Scientist: What stands out on this target is an aspartate leading straight into a greasy strand: valine, phenylalanine, tyrosine, phenylalanine. The protein is the (S)-ureidoglycine aminohydrolase cupin domain-containing protein from Aspergillus flavus, possibly just one domain of it. How does a nanobody suit that strand and its neighbours?
Target sequence: MSVGFSHHANADKDNAEKPISCDFFRLEKGSPLVHTYMCDEMKIITKGEFQISDETGQTVSAKPGDVFYFPRGTKATYTTESYGVGFYVWLFHSRRSDEC
Starting nanobody, the first reference: EVQLVESGGGLVQAGDSLRLSCTASGRTFSAYRTAWFRQAPGKEREFVSVIIWRNGRTDYADSVRGRFSISADSAKNTVYLQMNSLKPEDTAVYYCAVGNLKIVRLRLGEDDFQHWGQGTQVTVSS

The two are predicted to dock like this:
């Protein structure tokens, strides 16, 4: 159920070949959040906690200070017993929204 | 079920070399990384080395860098740890461990590895 809101930022709005983007997200306890990574992404957990799995079916616990790399194409599932906040950075091209 | 079996441990003299093997048995198992950890008497288990299957990248604890070398033979589902210039401080039970997640934590710890072997003893006498 609960899906956090985000605050999108793009560090380069010109026609840069590899613009970098970043945002925060928050997840409340509830239905799992399933996300397929269209782009390589780096993420740090800043508050709360998550349980994170990918399509291999194994799960890792994530605590504040943990940094993760999500390869492009990964399908991740996030759950939390309370709430969690992460900050993430990725390559994003608005002109090629389906590709990185 | 996947089982990991370490072998190659033993008693050696300081300065000797030894090669450990870690073989996955049972059904074919696609791991993203395989690591060696070790535990000396009275100490916590510590990271030794890791190999990433997809691209062959390796990493080592500072205490073994330059002396130990990790490699893989995918045809045999086996990872090796070549240990050169052994010191008494290398005495420990050596464990191999496999991580299945595509997601990569920046600093890998024991929690990033889902399957563990039973360990093999390495003893280095002075």
């Amino acid at each position: 159920m609960s899906v956090g809101f985000s605050h999108h930022a793009n560090a380069d709005k010109d026609n840069a070949e590899k613009p970098i983007s970043c945002d925060f997200f928050r997840l409340e306890k509830g239905s799992p959040l399933v996300h397929t990574y269209m782009c390589d992404e780096m993420k740090i957990i800043t508050k709360g906690e998550f349980q994170i799995s990918d399509e291999t079916g194994q799960t890792v616990s994530a605590k504040p200070g943990d940094v993760f790399y999500f390869p492009r194409g990964t399908k991740a599932t996030y759950t939390t017993e309370s709430y969690g906040v992460g900050f993430y950075v990725w390559l994003f091209h608005s002109r090629r929204s389906d590709e990185c | 079920e996947v089982q990991l079996v370490e072998s190659g441990g033993g008693l050696v003299q300081a300065g000797d070399s030894l090669r450990l093997s870690c073989t996955a048995s049972g059904r074919t198992f696609s791991a993203y990384r395989t690591a060696w950890f070790r535990q000396a008497p009275g100490k916590e288990r510590e990271f030794v080395s890791v190999i990433i299957w997809r691209n062959g990248r390796t990493d080592y604890a500072d205490s073994v860098r330059g002396r130990f070398s990790i490699s893989a033979d995918s045809a045999k589902n086996t990872v090796y740890l070549q240990m050169n210039s052994l010191k008494p401080e290398d005495t420990a039970v050596y464990y191999c461990a496999v991580g299945n997640l595509k997601i990569v934590r920046l600093r890998l710890g024991e929690d990033d590895f889902q399957h563990w072997g039973q360990g093999t003893q390495v003893t280095v006498s002075s």

Colleague: Both chains are numbered sequentially, so the aspartate is Asp66 and the strand runs to Phe70. Everything here, structures and effects alike, is a plausible but untested prediction from a structural model. Whether any of these designs really binds is unknown.

Scientist: Start with isoleucine in place of Val104, in the binder's CDR3. Val104 pairs backbone to backbone with the target's Tyr69 and rests against it. Does one more carbon matter?

Colleague: This mutant ranks about level with the reference, which stays. Ile104 keeps both contacts, and nearby Leu101 also reaches the target's Ser53. The two side chains are probably similar enough to be interchangeable here.

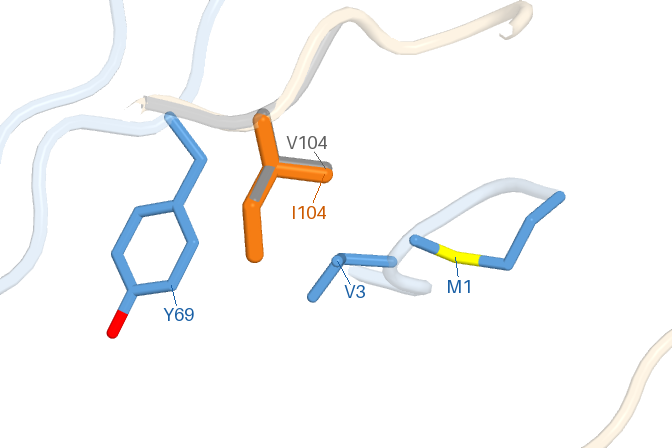
Isoleucine (orange) in place of Val104 (gray), with the target's Met1, Val3 and Tyr69 in blue. Here and below, any dashes link polar atoms that lie close in one sampled model; the discussion ignores those that don't recur across predictions.

Scientist: Next, histidine in place of Lys102 and serine in place of Ile103. Both binder residues bond through their backbones to the target's Asp54. Lys102 also forms a salt bridge with Glu55, while Ile103 lies against Asp54, Phe68 and Phe70.

Colleague: It ranks far worse, so the reference stands. The model can't place this mutant reliably, which leaves its new contacts unknown. Small, polar serine is probably a poor match for two phenylalanines, though the mutations aren't separated.

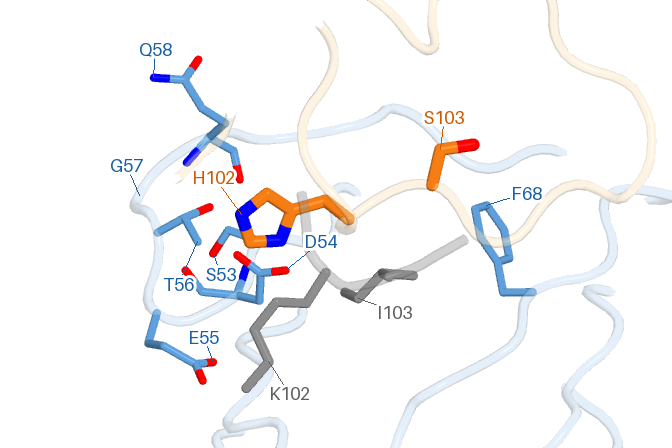
Histidine in place of Lys102 and serine in place of Ile103, laid onto the earlier pose, with the target's Asp54, Glu55 and Phe68.

Scientist: What about serine in place of Leu101 with proline in place of Lys102? Leu101 touches the target's Asp54, Gln58 and Val60, and Lys102 has the contacts just described.

Colleague: Together they are predicted to improve binding, and this mutant becomes the reference. Ser101 hydrogen-bonds to Asp54 and Gln58, and Pro102 sits against Pro71. The pose shifts, with binder Ile103 leaving Phe68 and meeting Thr74. Serine's polarity may suit Asp54 and Gln58 better than leucine did, but neither mutation can claim the gain alone.

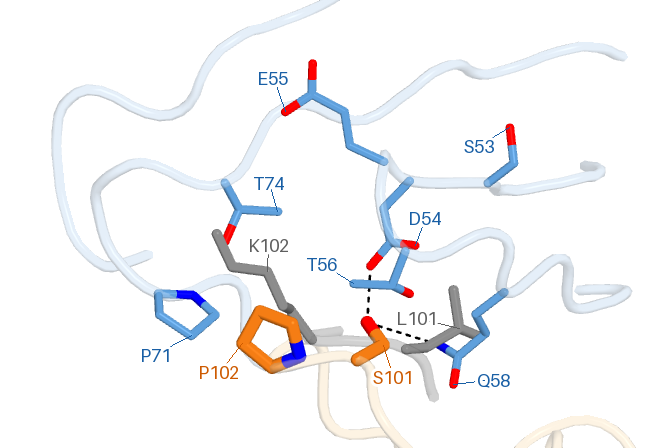
Serine in place of Leu101 and proline in place of Lys102, with the target's Asp54, Gln58, Pro71 and Thr74.

Scientist: Now tyrosine in place of Ser101 and tyrosine in place of Arg105. Ser101 holds Asp54 and Gln58. Arg105 forms a salt bridge with the target's Asp66, hydrogen-bonds to the backbone of Ser61 and lies along Phe68.

Colleague: Predicted affinity is far lower, and the reference is unchanged. No reliable pose emerges. Tyrosine carries no positive charge to answer Asp66, which may be part of the trouble; the change at 101 could matter too.

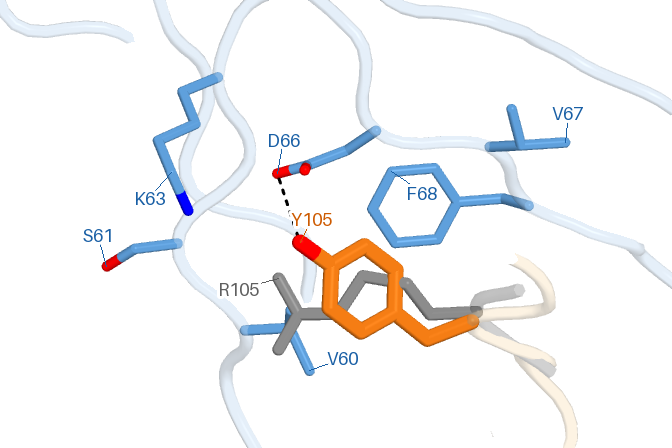
Tyrosine in place of Arg105, with the target's Ser61, Lys63, Asp66 and Phe68.

Scientist: Try tryptophan in place of Arg54, in CDR2, plus asparagine in place of Val104. Arg54 only grazes the target's Tyr69; Val104 pairs with that residue's backbone and covers it.

Colleague: That pair is expected to hurt badly, so the reference holds. The binder is again not placed with confidence. Asparagine puts a polar group where a greasy one met Tyr69, a likely but unproven cause, since tryptophan came along.

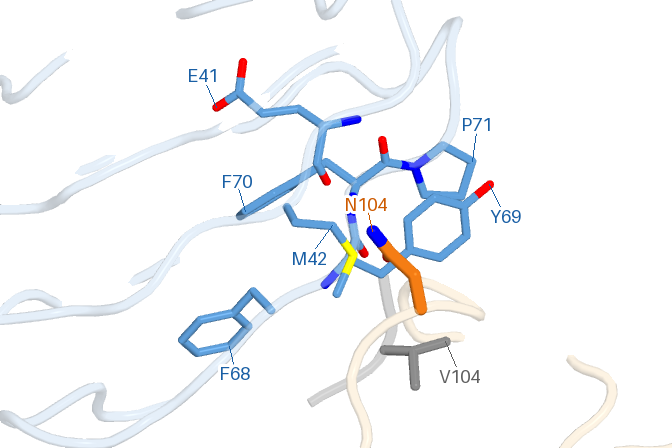
Asparagine in place of Val104, laid onto the earlier pose, with the target's Met42, Tyr69 and Pro71.

Scientist: Consider lysine in place of Arg105 and asparagine in place of Asp112. Arg105 has its bonds to Asp66 and Ser61, while Asp112 makes slight contact with the target's Gln58 and Val60.

Colleague: The ranking hardly moves, and the reference stays. Lys105 preserves the salt bridge and the bond to Ser61's backbone, probably because it is also positively charged. Asn112 loses its slight contact, and binder Ser101 and Asp111 give up some of theirs.

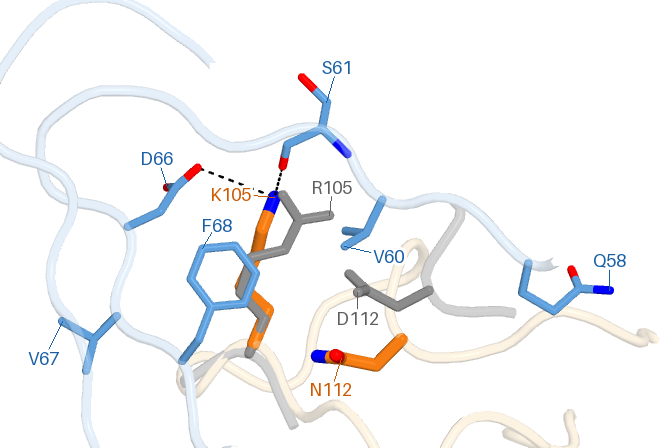
Lysine in place of Arg105 and asparagine in place of Asp112, with the target's Gln58, Val60, Ser61 and Asp66.

Scientist: And lysine in place of Ser101 with aspartate in place of Ile103? Ser101 bonds to Asp54 and Gln58; Ile103 now touches the target's Asp54, Phe70 and Thr74.

Colleague: It is predicted to impair binding severely, leaving the reference as it was. The pose is unreliable. An acid at 103 would face Asp54, another negative charge, as well as greasy Phe70. That may explain the drop, though Lys101 isn't ruled out.

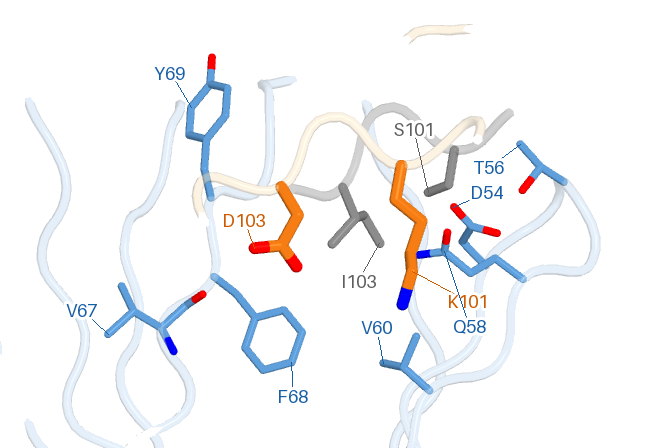
Lysine in place of Ser101 and aspartate in place of Ile103, laid onto the earlier pose, with the target's Asp54, Gln58 and Phe68.

Scientist: Isoleucine in place of Val104 returns, now with threonine in place of Asn100. Asn100 just brushes the target's Thr56, and Val104 still holds Tyr69.

Colleague: This mutant ranks better and is the new reference. Thr100 brushes Thr56 as before, and Ile104 repeats valine's contacts. Elsewhere, Pro102 reaches Thr74, and Ile103 gains a backbone hydrogen bond to Gln58. The direct contacts don't say which mutation helps.

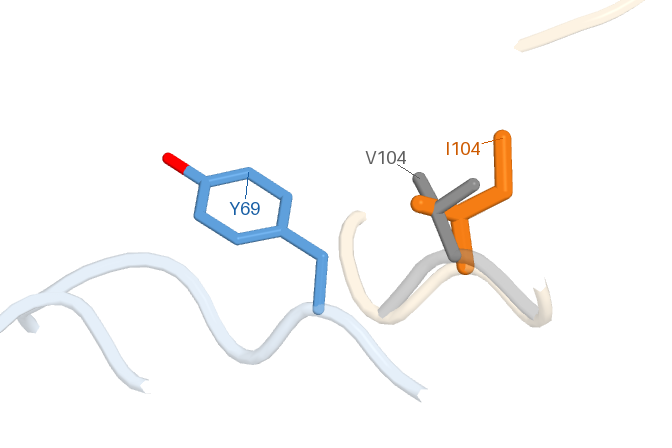
Isoleucine in place of Val104, with the target's Tyr69.

Scientist: Two residues away from the target come next: isoleucine in place of Ala31, in CDR1, and methionine in place of Phe113, in CDR3.

Colleague: Predicted affinity is much lower, so the reference remains. Neither new side chain meets the target. Arg33 and Ser101 lose contacts with Gln58, and Pro102 leaves Pro71, while Ile103 gains Phe68. Those shifts don't show why the harm is so large.

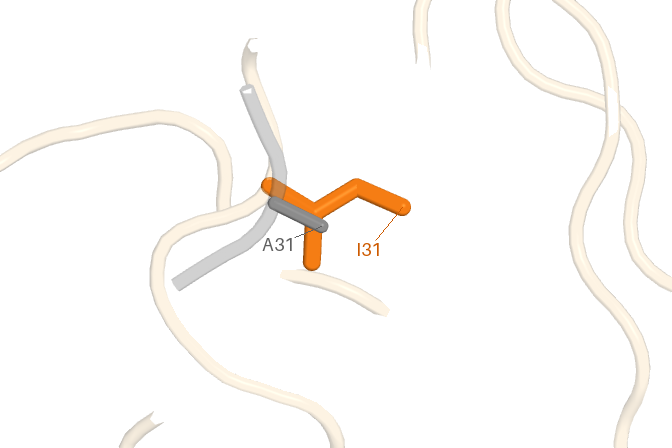
Isoleucine in place of Ala31, with no target residue close enough to be drawn.

Scientist: How about aspartate in place of Ser30 and arginine in place of Gly109? Neither original residue touches the target.

Colleague: The mutant ranks worse; the reference is kept. Arg109 does form a salt bridge with Asp66, but the binder's Arg105 already supplies a positive charge there, so a second may add little. Asp30 touches nothing, and Arg33, Ser101 and Pro102 each lose a contact.

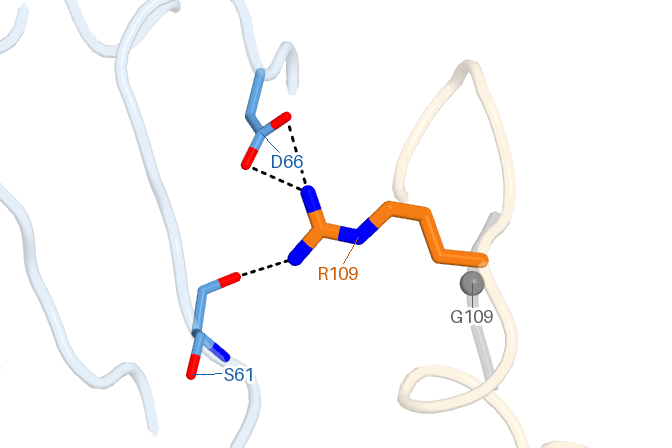
Arginine in place of Gly109, with the target's Ser61 and Asp66.

Scientist: Then take arginine in place of Gly109 by itself, again starting from a glycine without target contacts.

Colleague: Alone, it is still expected to hurt, and the reference stands. Arg109 bonds to both Ser61 and Asp66, yet Pro102 loses Pro71 and Thr74, and Arg33 loses Gln58. The new bonds apparently don't repay what the rest of the interface gives up.

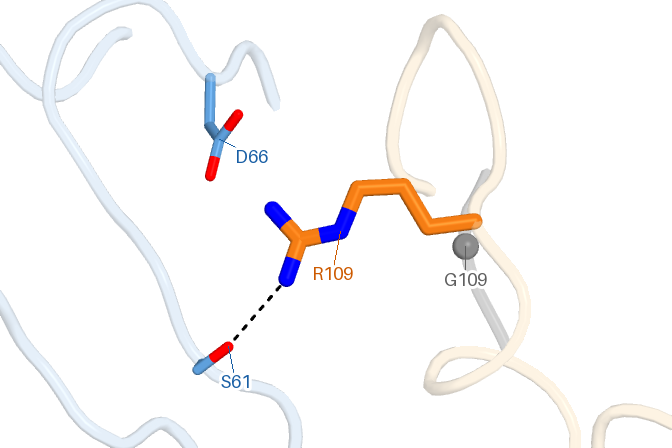
Arginine in place of Gly109 as a single mutation, with the target's Ser61 and Asp66.

Scientist: Isoleucine in place of Ala31 can be isolated too. Ala31 makes no target contact.

Colleague: On its own it ranks far worse, and the reference doesn't change. Ile31 stays clear of the target, while Pro102 loses Pro71 and Thr74 and Ile103 loses its backbone bond to Gln58. The effect must be indirect, and its cause isn't visible.

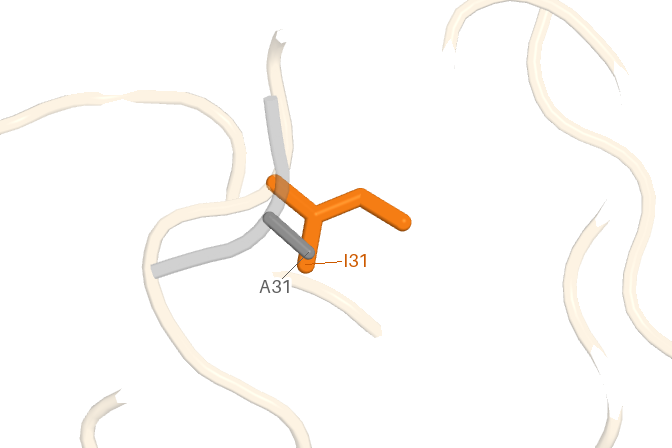
Isoleucine in place of Ala31 as a single mutation, with no target residue close enough to be drawn.

Scientist: Now arginine in place of Pro102, with asparagine in place of Asp112. Pro102 rests on the target's Pro71 and Thr74; Asp112 grazes Gln58 and Val60.

Colleague: Binding is predicted to suffer greatly, so the reference stays put. Arg102 keeps Pro71 and Thr74 and adds a bond to Arg72's backbone, but three binder residues lose contacts with Gln58. Placing a positive charge near the target's Arg72 may be unfavorable, though the pair isn't separated.

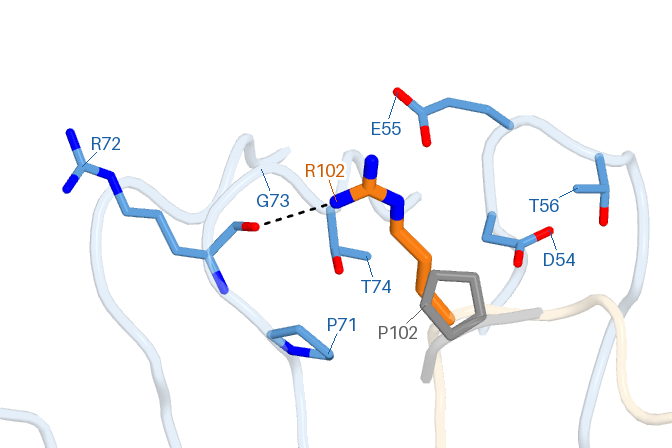
Arginine in place of Pro102, with the target's Pro71, Arg72 and Thr74.

Scientist: Does asparagine in place of Thr100 combine well with proline in place of Leu108? Thr100 brushes Thr56, and Leu108 has no target contact.

Colleague: The result is roughly a tie, and the reference is retained. Asn100 grazes Gln58 instead, and Pro108 touches nothing. Arg54 reaches Pro71 and Ile103 reaches Ile52, but Arg33 and Ser101 lose Gln58. Gains and losses may simply offset.

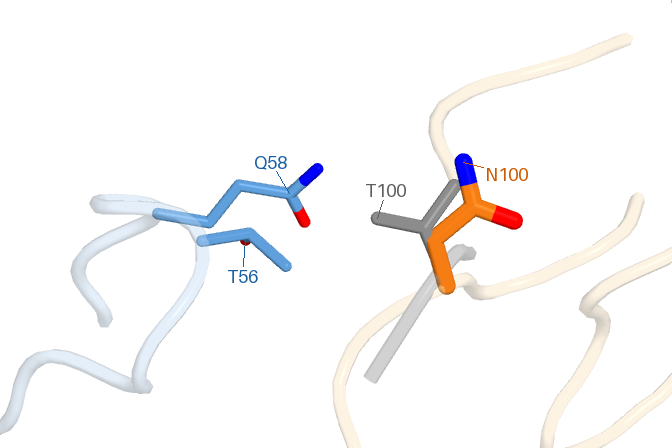
Asparagine in place of Thr100, with the target's Thr56 and Gln58.

Scientist: Tyrosine in place of Leu106 is a single mutation. Leu106 pairs backbone to backbone with the target's Val67 and lies against it.

Colleague: It ranks far worse, leaving the reference alone, and the model finds no dependable pose. Tyrosine is bulkier than leucine and may not fit against Val67.

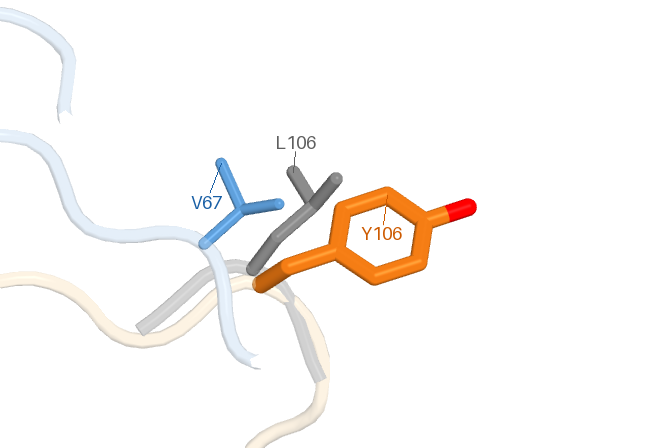
Tyrosine in place of Leu106, with the target's Val67.

Scientist: And proline in place of Leu108 alone, where leucine touches nothing on the target?

Colleague: This one is predicted to improve binding and becomes the reference. Pro108 makes no contact itself, but Thr100 now hydrogen-bonds to Gln58 through both backbone and side chain, and Arg54 meets Pro71. Some other contacts with Gln58 and Pro71 disappear. The benefit appears indirect. With Asn100 beside Pro108 there was no such gain, so threonine looks preferable in that setting.

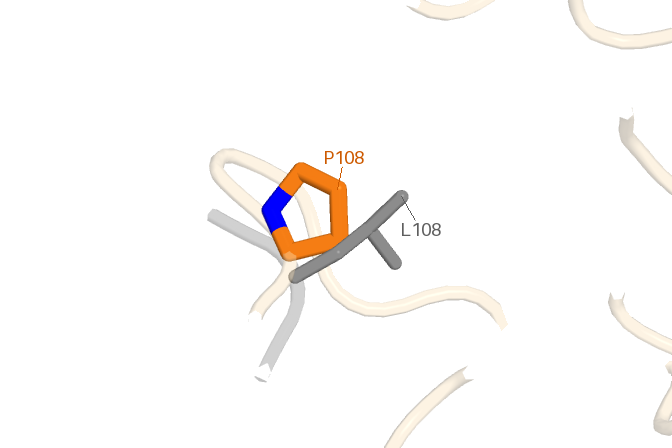
Proline in place of Leu108, with no target residue close enough to be drawn.

Scientist: Next, glycine in place of Ser101 and threonine in place of Ile104. Ser101 hydrogen-bonds to Asp54; Ile104 pairs with Tyr69's backbone and touches Tyr69 and Pro71.

Colleague: Predicted affinity is lower, and the reference holds. Gly101 has no side chain to bond with Asp54, a likely weakness. Thr104 keeps Tyr69 but loses Pro71, and Thr100's bonds to Gln58 vanish. The two mutations' shares can't be separated.

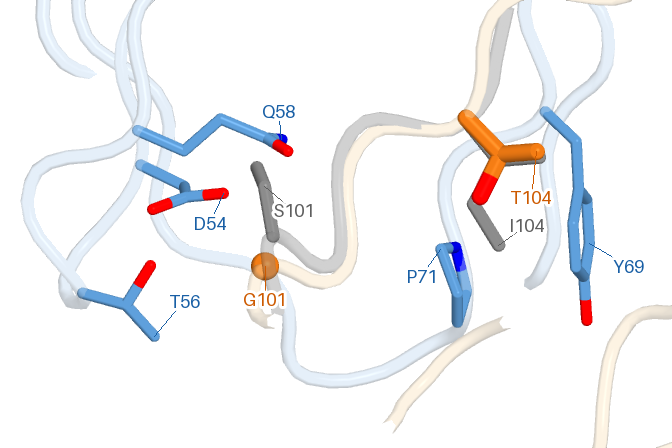
Glycine in place of Ser101 and threonine in place of Ile104, with the target's Asp54, Gln58, Tyr69 and Pro71.

Scientist: Isoleucine in place of Ala31 comes back, joined by tyrosine in place of Arg57, in CDR2. Ala31 touches nothing, and Arg57 only skims the target's Met42.

Colleague: Together they rank better and give a new reference. Neither new side chain has a lasting target contact, so the interface doesn't explain the gain. Ile31 alone ranked far worse, but before Pro108 was present; either that background or Tyr57 might account for the difference.

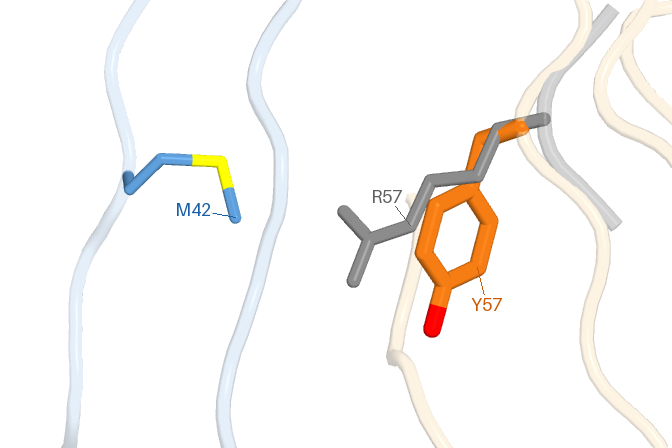
Tyrosine in place of Arg57, with the target's Met42.

Scientist: Which design is best overall, then?

Colleague: That latest reference, which ranks far better than the starting nanobody.
Best design: EVQLVESGGGLVQAGDSLRLSCTASGRTFSIYRTAWFRQAPGKEREFVSVIIWRNGYTDYADSVRGRFSISADSAKNTVYLQMNSLKPEDTAVYYCAVGTSPIIRLRPGEDDFQHWGQGTQVTVSS

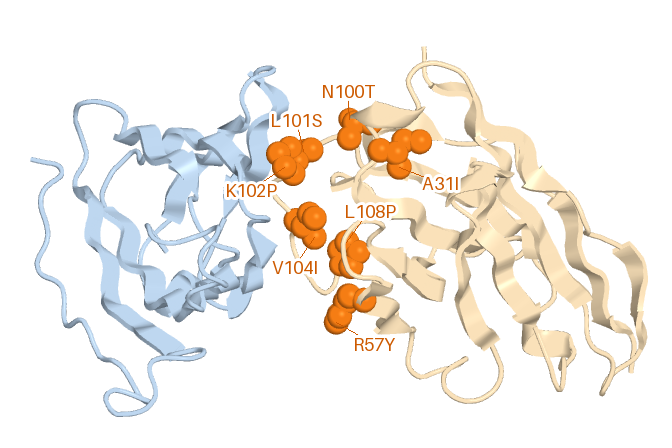
The whole complex, with the target pale blue, the binder pale orange and the side chains that differ from the start as orange spheres.

Scientist: So what does this target want from a binder?

Colleague: The predictions favor a CDR3 that runs along the strand from Asp66 to Phe70. Position 105 wants a positive charge for Asp66: arginine and lysine rank alike, while the mutant with tyrosine fails. Position 104 wants a greasy, branched side chain on Tyr69, valine or isoleucine; both mutants with polar replacements do worse. Leucine suits 106 against Val67, and tyrosine there is clearly disfavored. Position 103 should stay greasy near Phe68 and Phe70, since serine and aspartate both appear in failed pairs.

Scientist: And around Asp54 and Gln58?

Colleague: A small polar serine at 101 looks best, with proline at 102 near Pro71 and Thr74, and threonine at 100 for Gln58. Much of that evidence comes from paired mutations, so it is tentative. Avoid arginine at 109, even though it gains a salt bridge. Treat positions off the interface with care too: proline at 108 helps without touching the target, and isoleucine at 31 hurts or fits depending on its company.